# A nanobody against the helical face of an acylphosphatase

The target was an acylphosphatase from Psychrosphaera, a small enzyme of a family that hydrolyses acyl phosphates.

Target sequence: MKTYKYIVTGKVQGVWFRKNTKQIATQLGMTGYANNLVTGQVKVMATGTDEQHKELKAFLHVGSENAEVQTVDTEEMPQTSFEDFTTG

The site spanned two helices, one carrying N20, I24, Q27 and L28, the other K54, E55, A58, F59, H61 and V62. A loop containing S64 and E65 followed the second helix.

Starting nanobody: QVQLQESGGGLVQAGGSLRLSCAASAANFDLYVMGWYRQAPGKERAAAAAASDSGVSFAADSVKGRFTISRDNAKNTVYLQMNSLKPEDTAVYYCAAIDVDDPDLKYWGQGTQVTVSS

In silico complex, binder last:
């Protein structure tokens, strides 16, 4: 199990991106959160297996129906336990 | 390199169904999240559905319960079953492949027109 931070840049706020990220992460079996940043980006923190992270990152590049994802910056973080996957 | 070819579009009455197909020429088809995007007249291209070979799938809220994505990895083909079609589903539908090892790389088909008459 590893924890990664994903910073998603683009037209990603106000387009249900966080809700769809929660749905995909939950289907994968991951825990963490997806939060809007004041910069207009979305910060995703997720804990899961290497395979789960590869799939999540690819889905972040798909985005939600009205989102336009420009970049997804990935950084490994100290392993962190979350009880579920939330949005904020 | 990945080449994608869509087929199965056409004219259909509201409430009807269509099944889109996308044939992929790819050495490692299972390295791709396969997706369907659509572009309605005067709008930006938007994701409609996506699927990996691990059984994880996504469908846009506007099409949940009506559209089902599936894939046949033996045939390098992805499908979009579209049921209960509405005039607002009228769009060019594009197949896309997103490399899970390098997701900045996206490959696009040329698109297939779906027109839903009221």
């Amino acid at each position: 199990m590893k924890t990664y931070k994903y910073i998603v840049t683009g037209k990603v706020q106000g387009v249900w991106f966080r809700k769809n990220t929660k749905q995909i992460a939950t289907q994968l079996g991951m825990t963490g959160y997806a939060n809007n940043l004041v910069t207009g980006q979305v910060k995703v923190m997720a804990t899961g297996t290497d395979e789960q992270h590869k799939e999540l990152k690819a889905f972040l590049h798909v985005g939600s129906e009205n989102a336009e994802v420009q970049t997804v910056d990935t950084e490994e973080m100290p392993q962190t336990s979350f009880e579920d996957f939330t949005t904020g | 390199q990945v080449q994608l070819q869509e087929s199965g579009g056409g004219l259909v009455q509201a409430g009807g169904s269509l099944r889109l197909s996308c044939a992929a020429s790819a050495a490692n088809f299972d390295l791709y999240v396969m997706g369907w995007y659509r572009q309605a007249p005067g709008k930006e291209r938007a994701a409609a559905a996506a699927a990996s070979d691990s059984g994880v799938s996504f469908a846009a809220d506007s099409v949940k319960g009506r559209f089902t994505i599936s894939r046949d990895n033996a045939k390098n083909t992805v499908y979009l079953q579209m049921n209960s079609l509405k005039p607002e589903d009228t769009a060019v539908y594009y197949c896309a492949a997103i490399d899970v090892d390098d997701p900045d790389l996206k490959y696009w088909g040329q698109g297939t027109q779906v027109t839903v008459s009221s």

Residues are numbered sequentially along each chain, without an antibody numbering scheme, and every replacement was in the nanobody. No experiment stands behind these structures or binding outcomes; all are computed predictions.

## CDR contacts along the helices

Trial 1 made I98->Y in CDR3 and was predicted to impair binding severely. I98 had rested against target V62, but with tyrosine the complex could not be modelled reliably. The longer ring may have lacked room there. The starting design remained the running best.

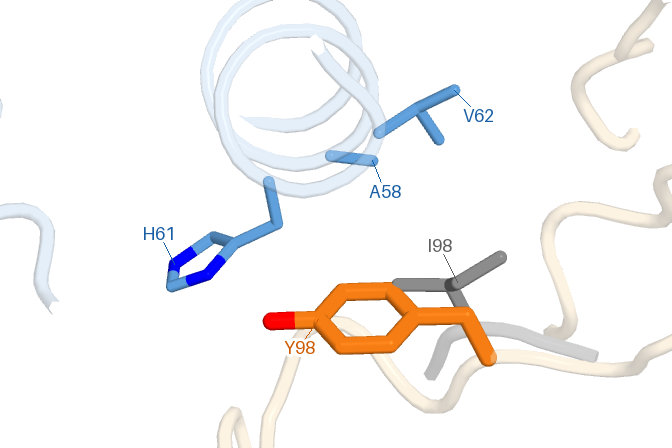
I98->Y near target A58, H61 and V62, with the old side chain gray, the new one orange and target residues blue, as in all close-ups. Here and below, any dashes link polar atoms that lie close in one sampled model; the text goes by what most predictions agree on, which may be fewer bonds.

Trial 2 combined A50->P and F58->W in CDR2, and the pair was also predicted to impair binding greatly. A50 had touched target F59 and V62, while F58 lay against target N20, I24 and F59. The variant had no dependable placement. Proline can distort a strand, but this trial could not separate the two replacements.

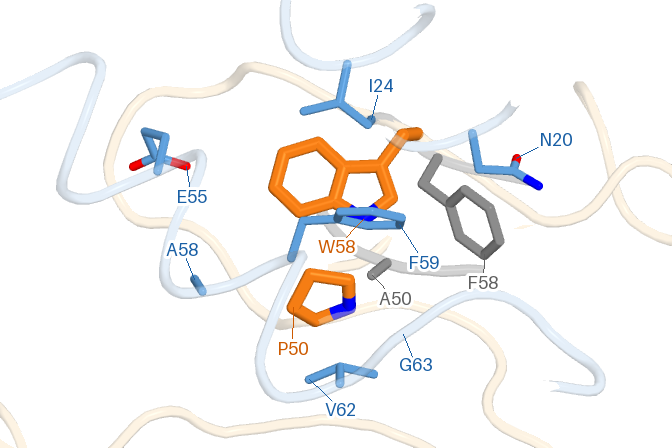
A50->P and F58->W beside target N20, I24, F59 and V62.

In trial 3, V33->I in CDR1 with S52->P in CDR2 was predicted to impair binding heavily. V33 had met target A58 and F59, and S52 had hydrogen-bonded to target E55. The new binding geometry was uncertain. Proline removed the hydroxyl and isoleucine added bulk, and either might have mattered.

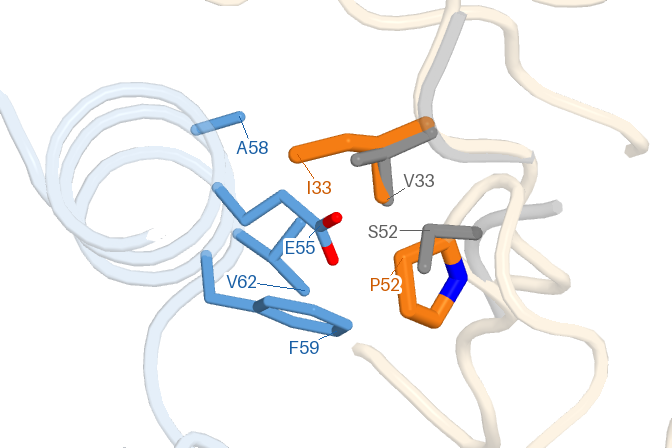
V33->I and S52->P, laid onto the earlier pose, near target E55, A58 and F59.

Trial 4 made F58->W alone, which was predicted to improve binding. Tryptophan stayed against target N20 and I24, reached V62 and S64 in place of F59, and hydrogen-bonded to N20. Its broad ring and NH donor seemed suited to this partly polar patch. Binder S52 also gained contact with target F59, and binder D104 a hydrogen bond to target H61. This became the running best, and suggested that trial 2 had suffered from the proline.

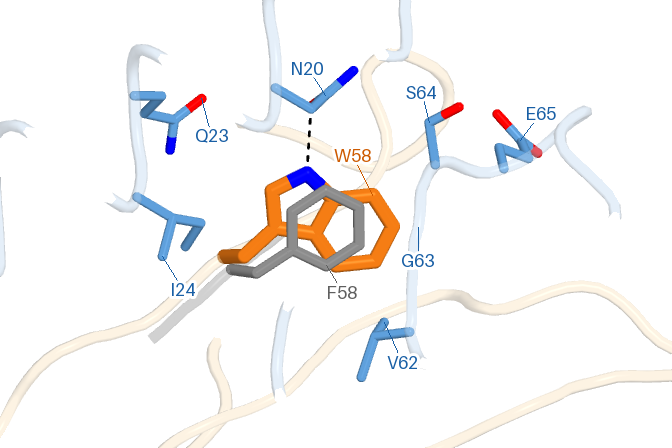
F58->W among target N20, I24, V62 and S64.

Trial 5 paired V100->W with D104->H in CDR3 and was predicted to impair binding sharply. V100 had sat against target K54 and A58, and D104 had supplied the bond to target H61. Neither new residue could be placed with confidence. Crowding by tryptophan and loss of the carboxylate were both plausible causes.

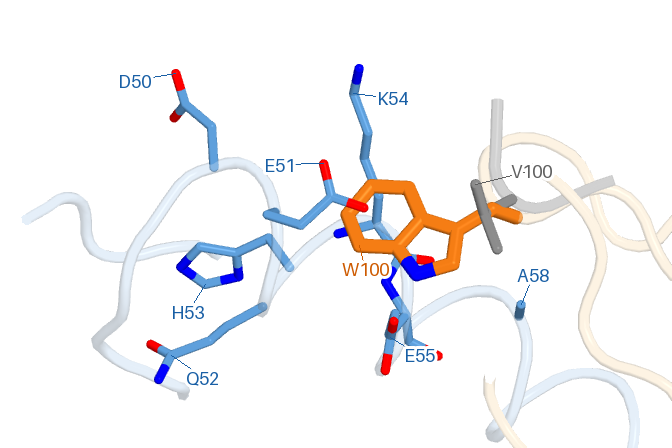
V100->W, laid onto the earlier pose, near target K54, E55 and A58.

The replacements of trial 6, A50->D and S52->V, were predicted to impair binding markedly. A50 had faced target F59 and V62, and S52 had touched F59 while bonding to target E55. No reliable complex emerged. A charge against hydrophobic side chains is usually costly, though valine also gave up the hydrogen bond.

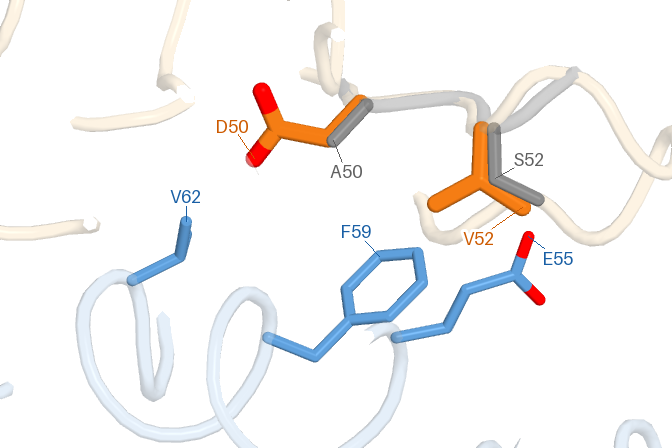
A50->D and S52->V near target E55, F59 and V62.

## CDR3 beside the second helix

Trial 7 introduced D101->E and P103->V, which together were predicted to impair binding badly. D101 had formed a salt bridge with target K54, and P103 had nestled against target K57, A58 and H61. The variant's position on the target was unresolved. Since glutamate kept the charge, losing proline's restraint on the loop was a reasonable but unproven suspect.

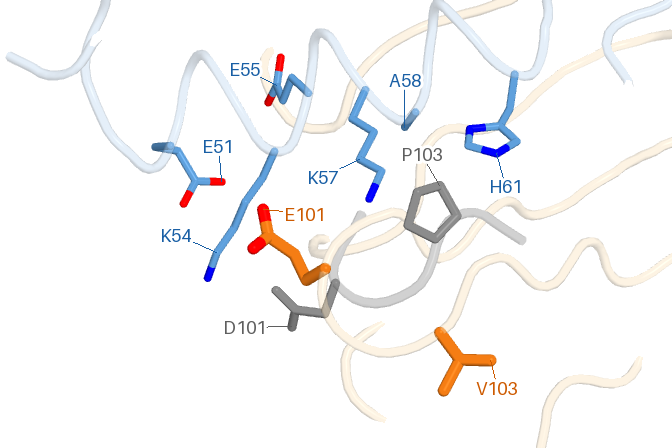
D101->E and P103->V, laid onto the earlier pose, near target K54, K57, A58 and H61.

With D101->Y, trial 8 was predicted to improve binding. The salt bridge to target K54 gave way to a ring lying against that lysine, whose long aliphatic stem can suit an aromatic partner. New hydrogen bonds joined the backbones of binder A47 and target E65, and the backbone of binder P103 to target H61, although binder R38 lost its salt bridge to E65. The tyrosine was carried forward.

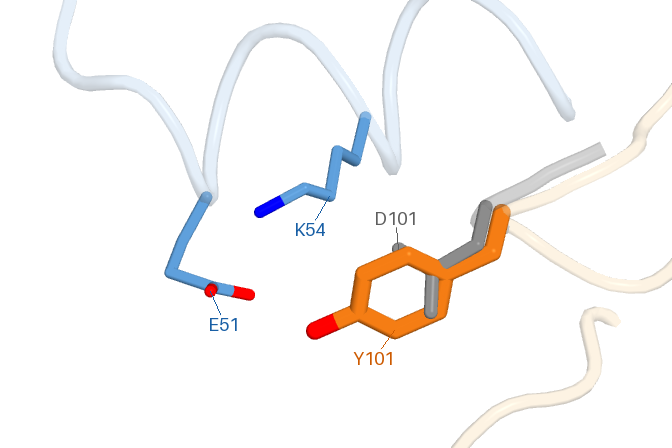
D101->Y beside target E51 and K54.

## CDR2 and the surrounding loops

Trial 9, S57->L in CDR2, was predicted to impair binding greatly. The serine's backbone had hydrogen-bonded to target Q27, whereas leucine lay against target A58 and F59, on the other helix. Binder V33 and S52 lost F59, and binder V56 lost target I24. Binder D53 gained a salt bridge to target K54 but approached the like-charged E55. The new contacts apparently did not repay the disruption.

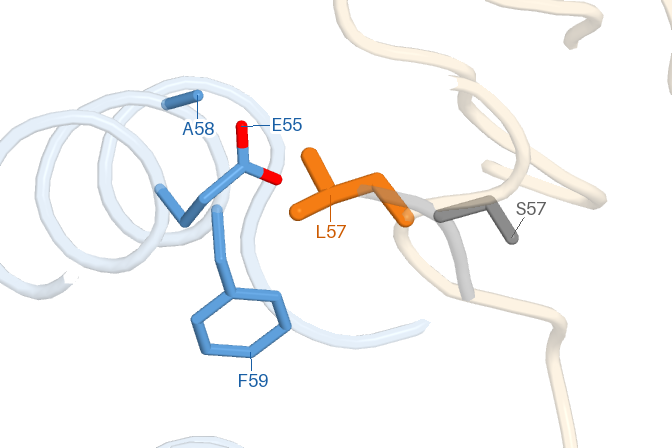
S57->L near target E55, A58 and F59, with the old binder laid onto the new pose.

Trial 10 made A51->V and W58->E, and was predicted to impair binding severely. Position 51 only grazed target F59 with either residue. Glutamate at 58 kept target I24 and F59 but lost V62 and S64, and the backbone bonds gained in trial 8 disappeared despite new hydrogen bonds elsewhere. Exchanging a broad ring for a charge beside hydrophobic residues seemed the likelier cause.

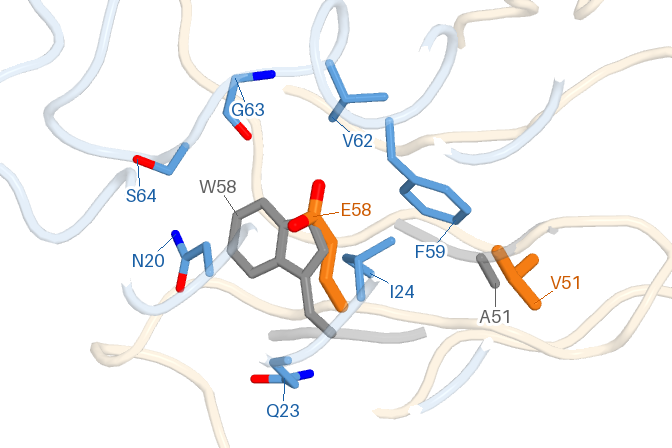
A51->V and W58->E near target I24, F59, V62 and S64.

In trial 11, D30->R in CDR1 and D104->E in CDR3 were predicted to improve binding. Position 30 had no lasting target contact before or after. D104 had by then only brushed target H61, and the longer glutamate settled against it. However, the backbone bonds from trial 8 were lost, as was binder V100's contact with target A58, so the contacts did not fully explain the gain. Both replacements entered the running best.

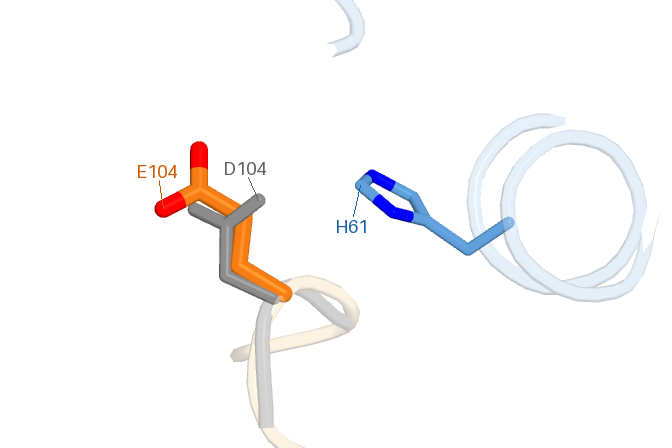
D104->E beside target H61.

Trial 12 repeated S57->L on this new background, and again it was predicted to impair binding heavily. Leucine once more traded the backbone bond to target Q27 for contact with target A58 and F59. The nanobody shifted, and its V33, A50 and S52 all lost F59, which probably outweighed the restored backbone bond to target E65.

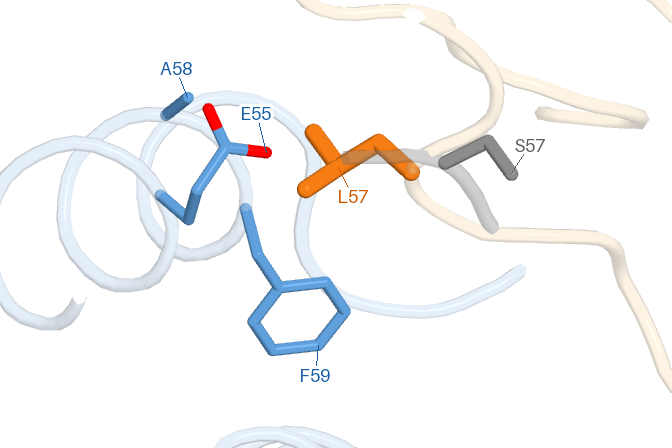
S57->L near target E55, A58 and F59, with the old binder superposed on the new pose.

## Around target F59 and E55

A50->D with A51->G, in trial 13, was predicted to impair binding sharply. A50 had contacted target F59 and V62, with A51 at the fringe of F59. The variant yielded no trustworthy arrangement. As in trial 6, burying aspartate may have been costly, but glycine could also have loosened the strand.

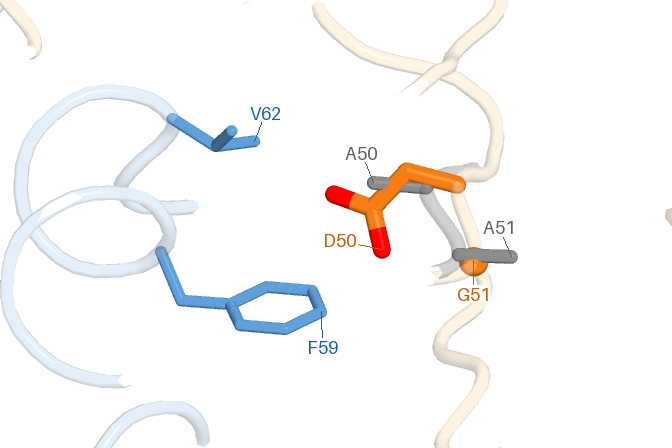
A50->D and A51->G, laid onto the earlier pose, near target F59 and V62.

Trial 14 changed only V33->S and was predicted to impair binding greatly. Valine had fitted against target A58 and F59, which serine scarcely reached, and binder V100 lost target K54. New hydrogen bonds to target Q23 and K54 evidently did not compensate. This nonpolar patch appeared to need a nonpolar partner large enough to reach it.

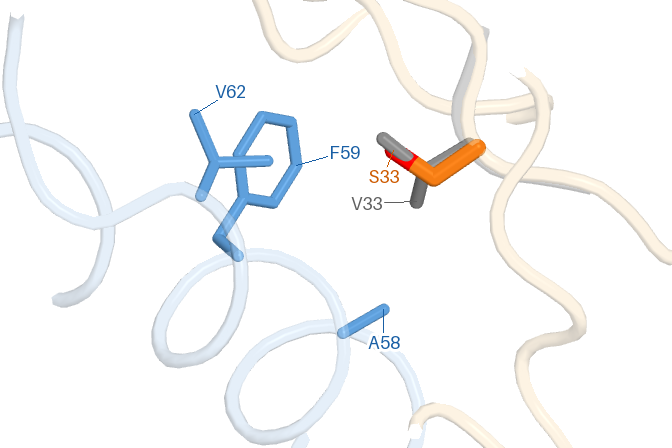
V33->S facing target A58, F59 and V62.

Trial 15 combined D53->G in CDR2 with D102->E in CDR3 and was predicted to improve binding. Neither aspartate had held a steady target contact, nor did the new glutamate. Glycine came just within reach of target E55, and binder S52 and V100 both closed against that residue. Removing a negative charge near E55 may have helped, though neither replacement was tested alone. The pair was kept.

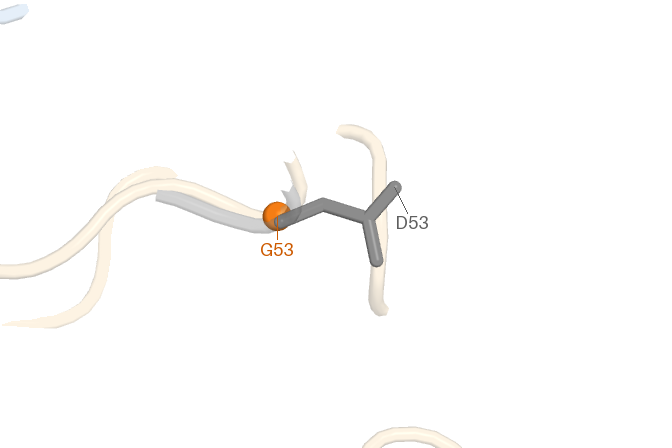
D53->G, with no target residue close enough to be drawn.

In trial 16, A50->I with E104->T was predicted to impair binding, though less drastically than the earlier setbacks. Isoleucine touched target F59 and V62, where alanine had by then touched only F59. Threonine, like glutamate, lay against target H61. The contacts did not explain the loss, and the running best was unchanged.

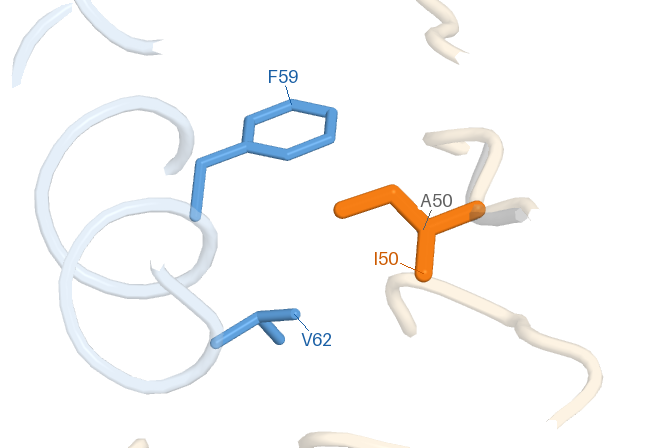
A50->I against target F59 and V62.

## CDR2 across both helices

Trial 17 brought together S52->L, S57->L and, in CDR3, L105->K, and was predicted to improve binding. L52 gave up serine's hydrogen bond to target E55 and its contact with F59, instead spanning target L28 and E55, while the backbone of binder G53 bonded to E55. L57 lost the backbone bond to target Q27 but stayed by the first helix, skimming Q23, I24 and Q27. Position 105 remained without a steady contact.

Binder R38 and A47 regained their links to target E65, although binder V33 and A50 lost target F59 and binder V56 lost I24. The contrast with trials 9 and 12 suggested that the effect of L57 depended on its neighbours. All three replacements were carried forward, with none individually credited.

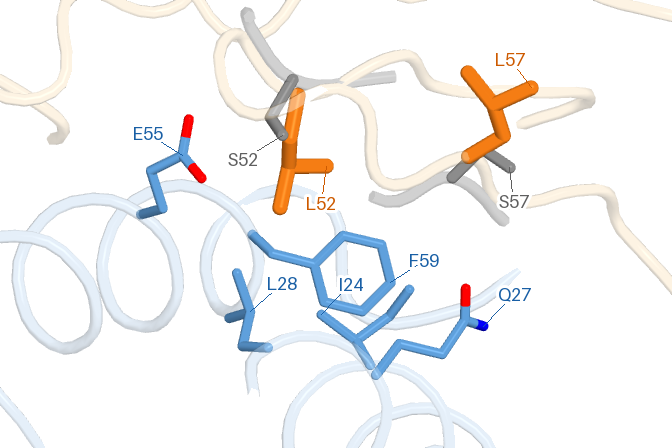
S52->L and S57->L near target I24, Q27, L28, E55 and F59.

Trial 18 made W58->I and P103->I, a combination predicted to impair binding severely. I58 still touched target N20, I24 and F59 and added Q23, but lost S64 and the hydrogen bond to N20. I103 kept proline's neighbours, target K57, A58 and H61, without its backbone bond to H61. Binder K106 also lost its bond to H61, and binder A47 its bond to target E65. Hydrophobic bulk alone apparently could not stand in for these two ring residues.

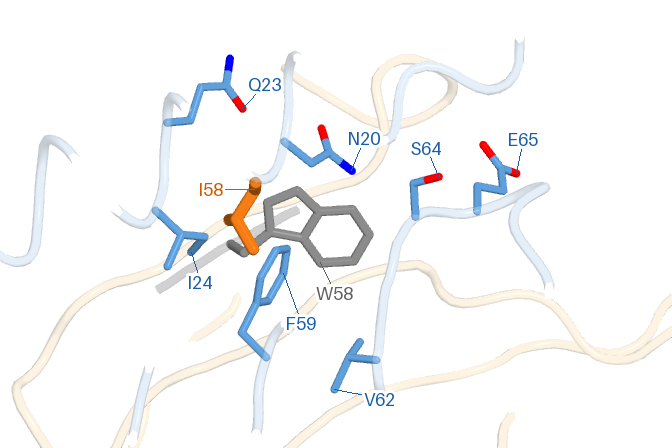
W58->I among target N20, Q23, I24, F59 and S64.

## The whole interface

The best design overall came from trial 17. It had a confidently modelled interface and was predicted to bind far better than the starting nanobody.

Final nanobody: QVQLQESGGGLVQAGGSLRLSCAASAANFRLYVMGWYRQAPGKERAAAAAALGSGVLWAADSVKGRFTISRDNAKNTVYLQMNSLKPEDTAVYYCAAIDVYEPEKKYWGQGTQVTVSS

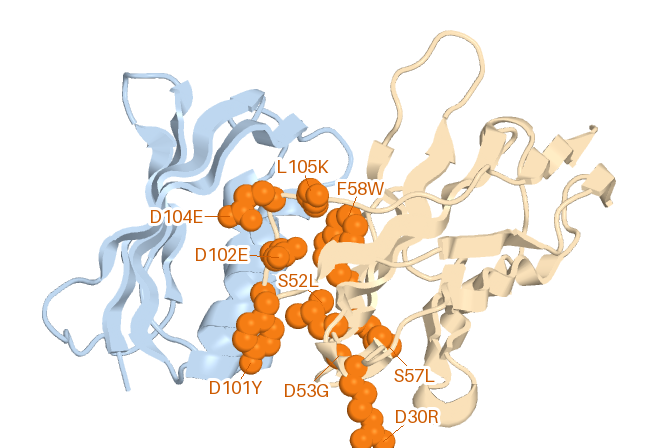
The final complex, with the target pale blue, the binder pale orange and side chains that differ from the start as orange spheres.

The predictions favored a large aromatic with a hydrogen-bond donor at binder position 58, covering target N20, I24, F59 and S64. Along the second helix they favored nonpolar V33 at target A58 and tyrosine at 101 against target K54. Binder I98, V100 and P103 completed that surface, with E104 and K106 at target H61. Leucine at 52 and glycine at 53 suited the region of target L28 and E55, though only in combinations. In the framework, binder R38, A47 and S62 held target E65, and binder D61 paired with target K19.

The predictions disfavored tyrosine at binder position 98, serine at 33, and leucine at 57 as a lone replacement. Every variant that replaced A50, V100, P103 or W58, or put proline in CDR2, also fared worse, although each carried a second change. The favored pattern was close nonpolar contact over the helices, with charged groups left at the edges.